How mutations change a nanobody's predicted grip on a DUF5615 protein from Spirosoma

The starting design is a nanobody, a single antibody domain that reaches its target mainly through three loops, CDR1, CDR2 and CDR3. The target is a DUF5615 domain-containing protein from Spirosoma, and the sequence used may be one domain of it. Residues are numbered sequentially along each chain.

Target sequence: MRLLLDENVPVKLKQDLTGHTVYTVRELRRDGREDEEVLQLLVDFNFDALITCDKNLRFQQNLSRYTTPVVVLDTYTNAYLVLRQTVPNLLSLLQQALPAGATIVKP

Starting binder sequence: EVQLVESGGGLVQPGGSLRLSCTASGMVSSPDVMGWYRQAPGNQRELAATILGETATSYADSVKGRFTISRDKNTVYLQMNSLKPEDTAVYYCHLLKPNRYSPGTDYWGQGTQVTVSS

The binder sits on a patch of the target that is greasy in the middle and charged around it. V33 in CDR1, L52 in CDR2 and L96 and P98 in CDR3 all pack on the target's F45, and L52 also covers the target's Y23 and L28. Around them, CDR2 supplies polar contacts: T50 hydrogen-bonds to the target's Y23, T55 to D31 and to the backbone of E27, and S58 to the backbone of V22. The binder's D61 hydrogen-bonds to the backbone of the target's G19.

Structures and binding effects here are all computed; plausible as they may look, nothing has been measured. Each mutant below is compared with the parent, meaning the best design so far.

I am working through a panel of designs and would really appreciate your view: does L52M/S102Y make the binder stick better to the target? In the parent, L52 in CDR2 packs on the target's Y23, L28 and F45, while S102 in CDR3 has no steady contact with the target.

Prediction: Yes, it improves binding, and this mutant becomes the parent. M52 keeps all three of L52's neighbors and adds the target's F47. Y102 still has no steady contact. A plausible reason is methionine's longer, flexible greasy chain, but the two mutations come together, so neither can take the credit. L47's packing on the target's T21 is lost.

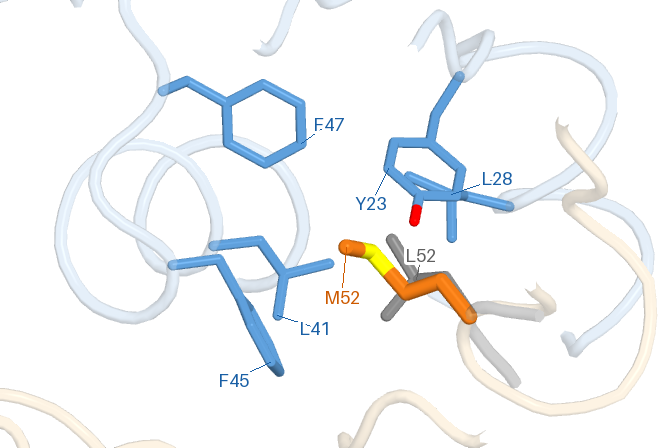
L52M in close-up, with the old side chain gray, the new one orange and the target's Y23, L28, L41, F45 and F47 blue. In every panel, a dashed line is a polar contact in that particular model; the text goes by what most predictions agree on, which may be fewer bonds.

Would it be possible for you to tell me how binding shifts, if at all, with the V33I/P103L variant of this binder? V33 in CDR1 packs on the target's F45. P103, late in CDR3, has no steady contact.

Prediction: It shifts upward, and this mutant is the new parent. I33 now packs on the target's Y23 as well as F45, probably because isoleucine is slightly larger than valine. L103 still touches nothing steadily. Nearby, N99 gains packing and a backbone-to-backbone hydrogen bond with the target's D44, plus a hydrogen bond to N46. The pair alone doesn't show which mutation matters.

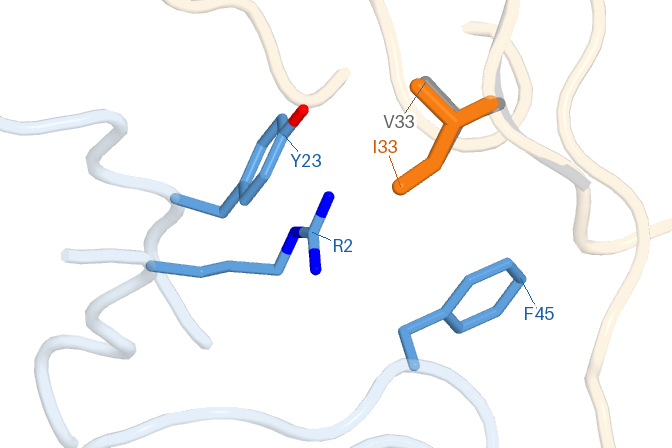
V33I in close-up, with the target's R2, Y23 and F45.

Would I33V make the binder better? This puts valine back at position 33 while L103 stays. In the parent, I33 packs on the target's Y23 and F45.

Prediction: Probably not; it looks much worse, and the parent stays. V33 keeps F45 but loses Y23, and N99 loses its packing on D44 and its hydrogen bond to N46. The smaller side chain probably fills the greasy patch less well. Because this mutation is tested alone, it suggests that I33 matters to the previous gain, at least with L103 present.

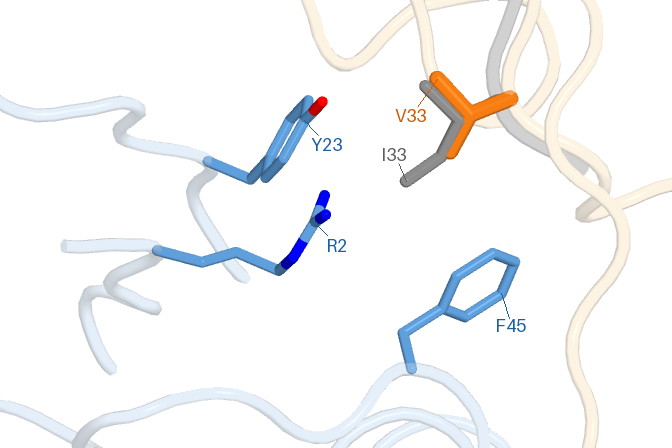
I33V in close-up, with the target's R2, Y23 and F45.

Tell me if P98L compromises binding. P98 in CDR3 packs on the target's D44 and F45.

Prediction: Yes, binding is badly compromised, and the parent is kept. The model finds no reliable placement for L98. Leucine is greasy too, so lost greasiness is not an obvious cause; proline's rigidity may be what helps this loop keep its shape.

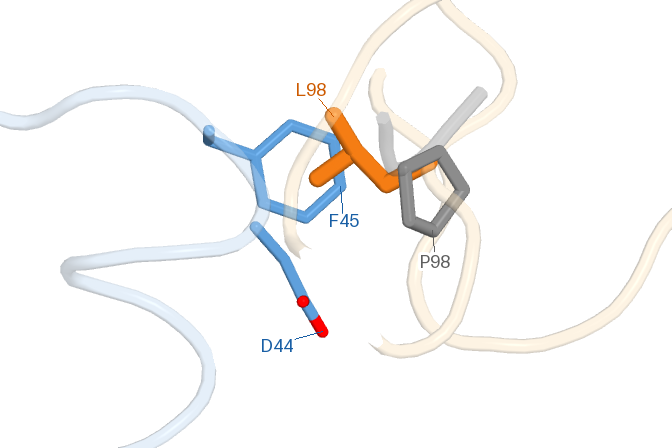
P98L laid onto the earlier design's pose, with the target's D44 and F45.

I'd value your view on another one: does P31G make the binder stick better to the target? P31 in CDR1 packs on the target's R33.

Prediction: No, it makes binding much worse, so the parent is unchanged. G31 has no dependable position in the model. Glycine has no side chain to pack with and leaves the loop more flexible, which likely costs the binder both contact and order.

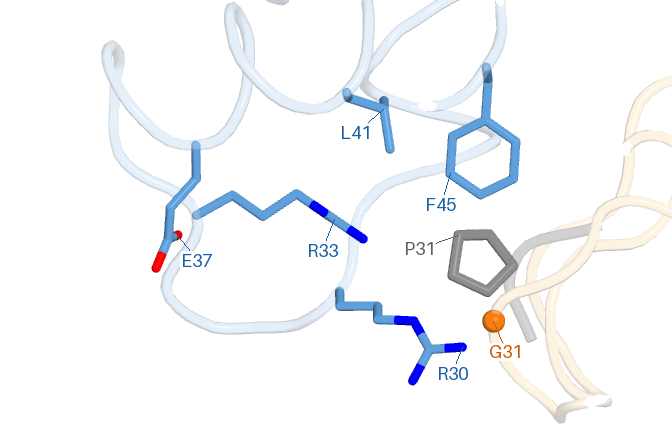
P31G in close-up, with the target's R30, R33, E37, L41 and F45.

How does binding shift, if at all, with the S58A/L96H variant? S58 in CDR2 packs on the target's T21 and Y23 and hydrogen-bonds to the backbone of V22. L96 in CDR3 packs on F45.

Prediction: It shifts sharply downward, and the parent stays. The binder moves on the target: A58 is left with only faint contact near D44 and F45, while H96 packs on and hydrogen-bonds to E27. T55 also loses its contacts with R30 and D31. Alanine cannot replace serine's side-chain hydrogen bond, and histidine is more polar than leucine; the shares of the two mutations can't be separated.

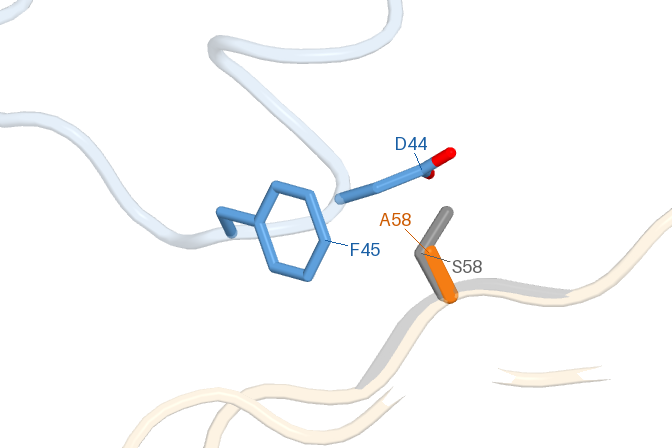
S58A, with the old binder laid onto the new pose, and the target's D44 and F45.

Would S30L/R100F make the binder better? S30 in CDR1 hydrogen-bonds to the target's R33. R100 in CDR3 packs on D44 and forms a salt bridge with it.

Prediction: Probably not; it looks worse, and the parent holds. L30 makes only slight contact with R33. F100 still packs on D44 but, being uncharged, has no salt bridge to offer. P31 gains packing on F45, yet that doesn't appear to make up for the lost polar contacts. The blame can't be divided between the two.

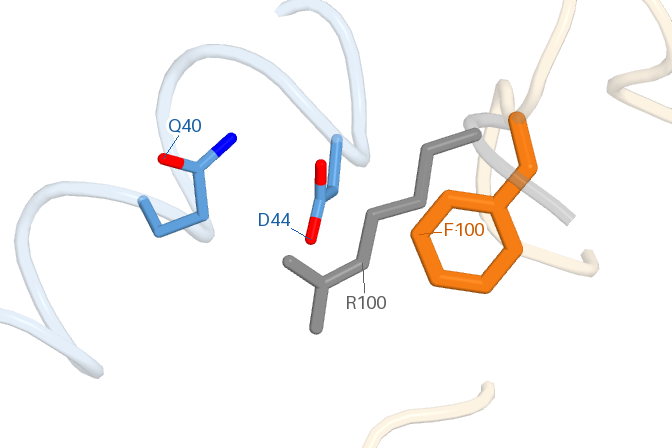
R100F in close-up, with the target's Q40 and D44.

Tell me if E54R/A56S compromises binding. E54 in CDR2 hydrogen-bonds through its backbone to the target's D31, although its negative charge lies close to that same acidic residue. A56 packs on Y23 and L28.

Prediction: Yes, binding is severely compromised, and the parent remains. Neither R54 nor S56 gets a trustworthy placement. On charge alone, arginine near D31 might have been expected to help, so the contacts do not explain this result.

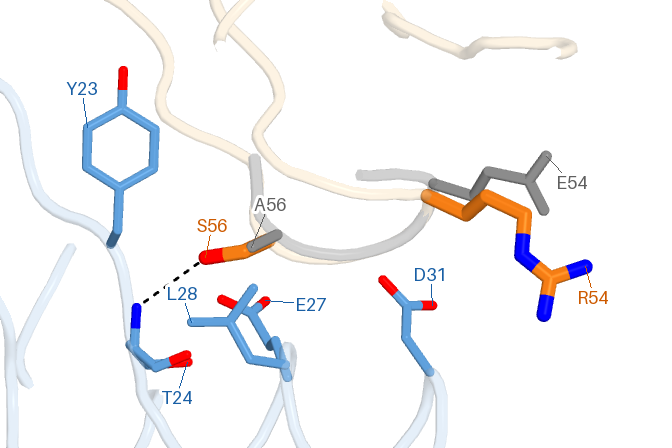
E54R and A56S in close-up, with the target's Y23, T24, E27, L28 and D31.

Next in the panel, does I33L/R100Q make the binder stick better to the target? I33 packs on the target's Y23 and F45, and R100 packs on and forms a salt bridge with D44.

Prediction: No, it makes binding worse, and the parent carries on. The binder settles in a different pose, where L33 packs on F45 alone and Q100 makes a backbone-to-backbone hydrogen bond with Q15. Neutral glutamine cannot keep the salt bridge, which may contribute, though the leucine changes at the same time.

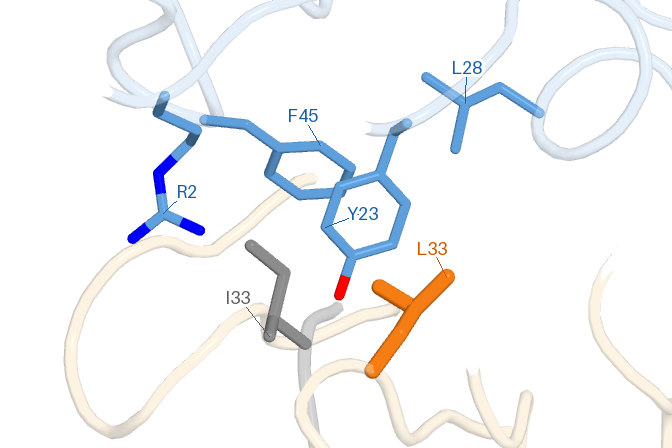
I33L in close-up, with the target's R2, Y23, L28 and F45.

Can you tell me how binding shifts, if at all, with the P31K/P98S variant? P31 packs on the target's R33, and P98 packs on D44 and F45.

Prediction: It shifts far downward, so the parent stays. Neither K31 nor S98 is placed with any confidence. Both prolines are gone, and K31 also brings a positive charge toward the positive R33, so repulsion is one possible factor among several.

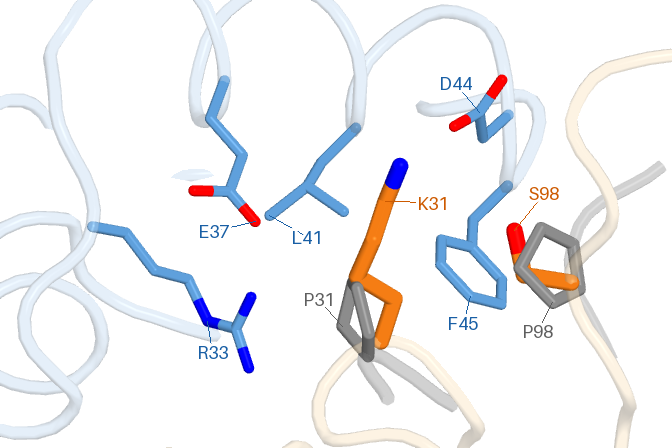
P31K and P98S laid onto the earlier design's pose, with the target's R33, E37, L41, D44 and F45.

Would M52V/G53E make the binder better? M52 packs on the target's Y23, L28, F45 and F47. Its neighbor G53 only grazes D31 and R33.

Prediction: Probably not; it looks much worse, and the parent is kept. The model is unsure where V52 and E53 go. Valine is shorter than methionine and may cover less of the greasy patch, while glutamate adds a negative charge near D31. This pair cannot say which matters more.

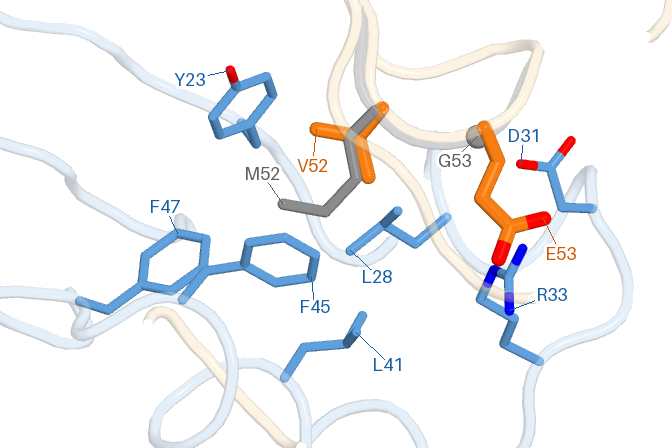
M52V and G53E laid onto the earlier design's pose, with the target's Y23, L28, D31, R33, L41, F45 and F47.

Tell me if N99D/R100Q compromises binding. N99 packs on the target's D44, hydrogen-bonds to its backbone, shares a backbone-to-backbone hydrogen bond with it, and hydrogen-bonds to N46. R100 packs on D44 and forms a salt bridge with it.

Prediction: Yes, binding is compromised, and the parent stays. The pose changes: D99 hydrogen-bonds through its backbone to K14, and Q100 lies loosely near K14, Q15, L17 and H20. Next to an acidic D44, swapping a positive charge for a neutral residue and adding a negative one is probably unfavorable.

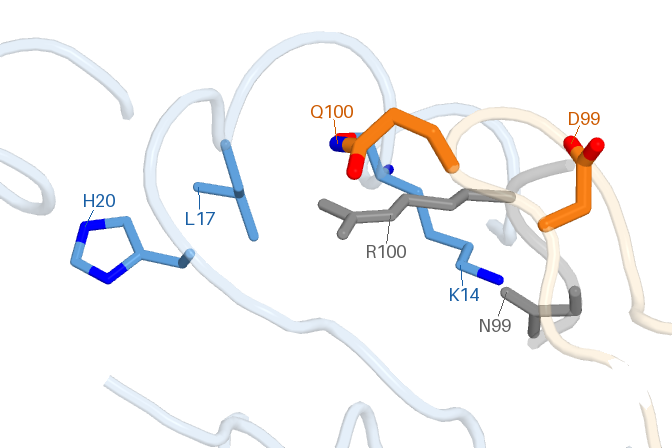
N99D and R100Q, with the old binder laid onto the new pose, and the target's K14, L17 and H20.

What about R100E on its own: does it make the binder stick better to the target? R100 packs on D44 and forms a salt bridge with it.

Prediction: No, it makes binding worse, and the parent is unchanged. In a different pose, E100 has only a backbone-to-backbone hydrogen bond with Q15. With a single mutation the inference is cleaner: glutamate's negative charge should repel D44, where arginine's positive charge attracts it.

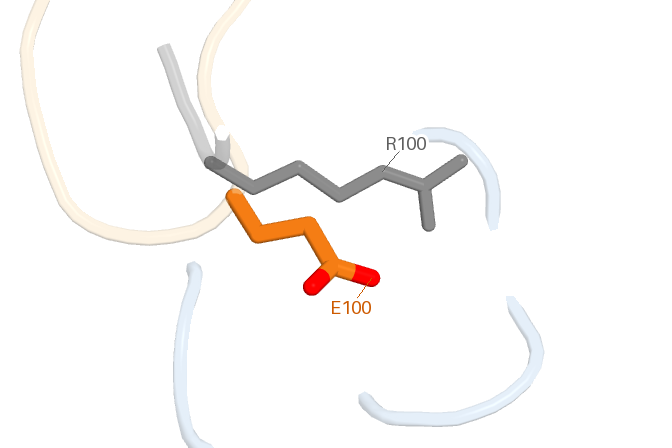
R100E, with the old binder laid onto the new pose; no target residue is close enough to be drawn.

How does binding shift, if at all, with the N99S/R100Q variant? N99 holds its packing and hydrogen bonds with the target's D44 and its hydrogen bond to N46; R100 holds its salt bridge with D44.

Prediction: It shifts downward, and the parent remains. The pose is again different, with S99 sharing a backbone-to-backbone hydrogen bond with E27 and Q100 using its backbone to hydrogen-bond to R26. The lost charge pairing with D44 likely matters, but serine's share is unknown.

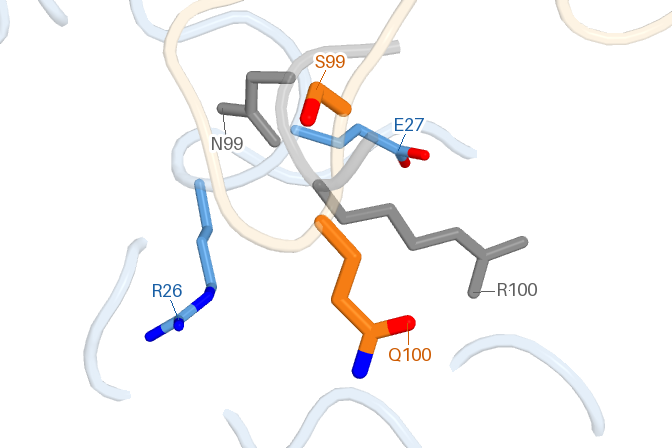
N99S and R100Q, with the old binder laid onto the new pose, and the target's R26 and E27.

Would G53E make the binder better when M52 is left in place? G53 only skims the target's D31 and R33.

Prediction: Probably not; it looks worse, and the parent holds. E53 does form a salt bridge with R2, but in a different pose. One new charge pair evidently doesn't repay the change of position, and repulsion from D31 may be what disfavors the old one.

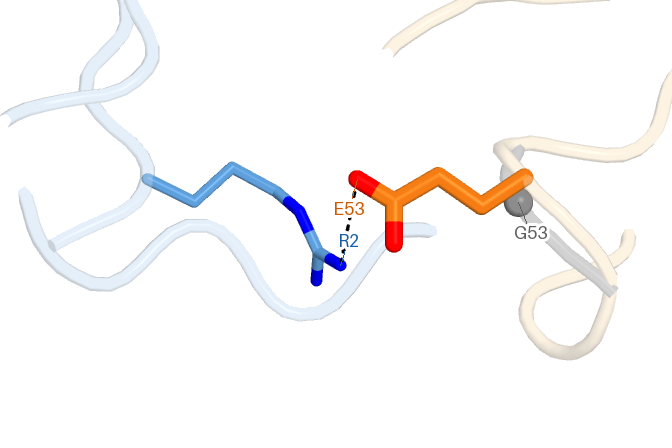
G53E, with the old binder laid onto the new pose, and the target's R2.

Tell me if T55N compromises binding. T55 in CDR2 hydrogen-bonds to the target's D31 and to the backbone of E27, and packs on R30 and D31.

Prediction: It doesn't; it strengthens it, and this mutant becomes the parent. N55 hydrogen-bonds to both R30 and D31 and packs on R30. It gives up the bond to E27, and N99 loses its packing on D44. Asparagine's polar amide probably suits a spot between a positive and a negative residue.

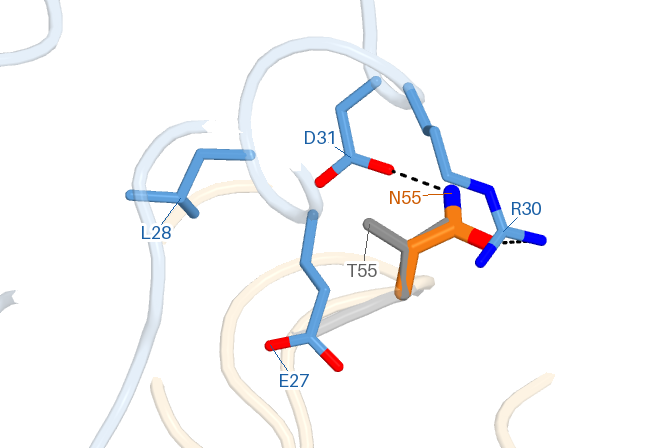
T55N in close-up, with the target's E27, L28, R30 and D31.

Does I33M make the binder stick better to the target? I33 packs on the target's Y23 and F45.

Prediction: No, it makes binding much worse, and the parent stays. M33 packs on Y23, F45 and also L28, so its own contacts don't explain the drop. Around it, A56 loses its packing on Y23 and D61 its hydrogen bond to G19, which hints that the longer side chain disturbs its neighbors.

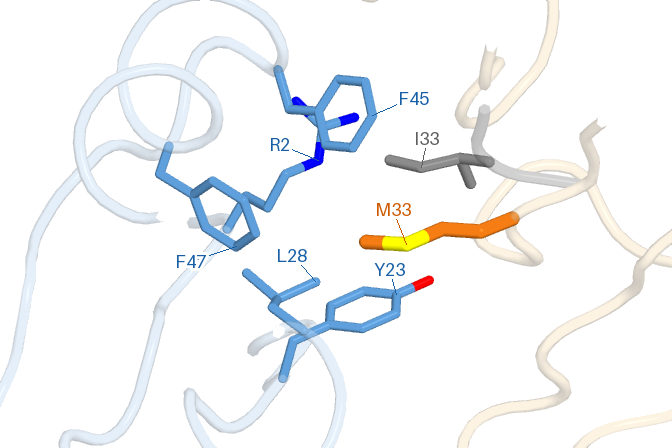
I33M in close-up, with the target's R2, Y23, L28, F45 and F47.

The overall best is therefore the T55N mutant, which carries V33I, L52M, T55N, S102Y and P103L relative to the start. Its predicted binding is far better than the starting design's, though the modelled interface is only moderately confident.

Final binder sequence: EVQLVESGGGLVQPGGSLRLSCTASGMVSSPDIMGWYRQAPGNQRELAATIMGENATSYADSVKGRFTISRDKNTVYLQMNSLKPEDTAVYYCHLLKPNRYYLGTDYWGQGTQVTVSS

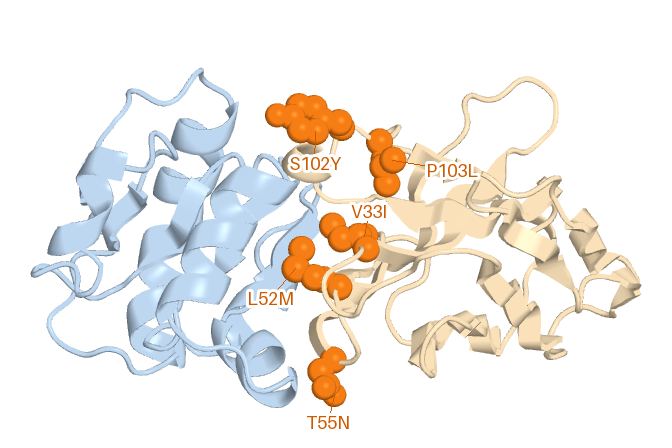
The whole final complex, with the target pale blue, the binder pale orange and the side chains that differ from the start shown as orange spheres.

What does this target want from a binder? The predictions favor a greasy center that fits closely over Y23, L28 and F45. Position 33 favors isoleucine: valine and methionine each look much worse alone, and leucine looks worse alongside R100Q. Position 52 seems to suit methionine, though it arrived with S102Y, and valine was tried only beside G53E. L96 packs on F45, but its replacement was tested only together with S58A.

Around that center, polarity and charge should match the target. Position 100 favors a positive side chain facing D44; glutamate looks worse alone, as do phenylalanine and glutamine in pairs. Position 55 favors asparagine, between R30 and D31. S58 offers a hydrogen bond to the backbone of V22 that alanine cannot make.

The loops also appear to need their shape. The predictions favor proline at 31 and 98, where glycine and leucine respectively are very costly alone, and a small glycine at 53, where glutamate looks worse even without M52V. What to avoid, then, is a negative charge near D31 or D44, a loosened proline position, or a bigger side chain at 33 chosen only because it touches more. The roles of E54, A56, N99, Y102 and L103 remain open, since each was changed only as part of a pair.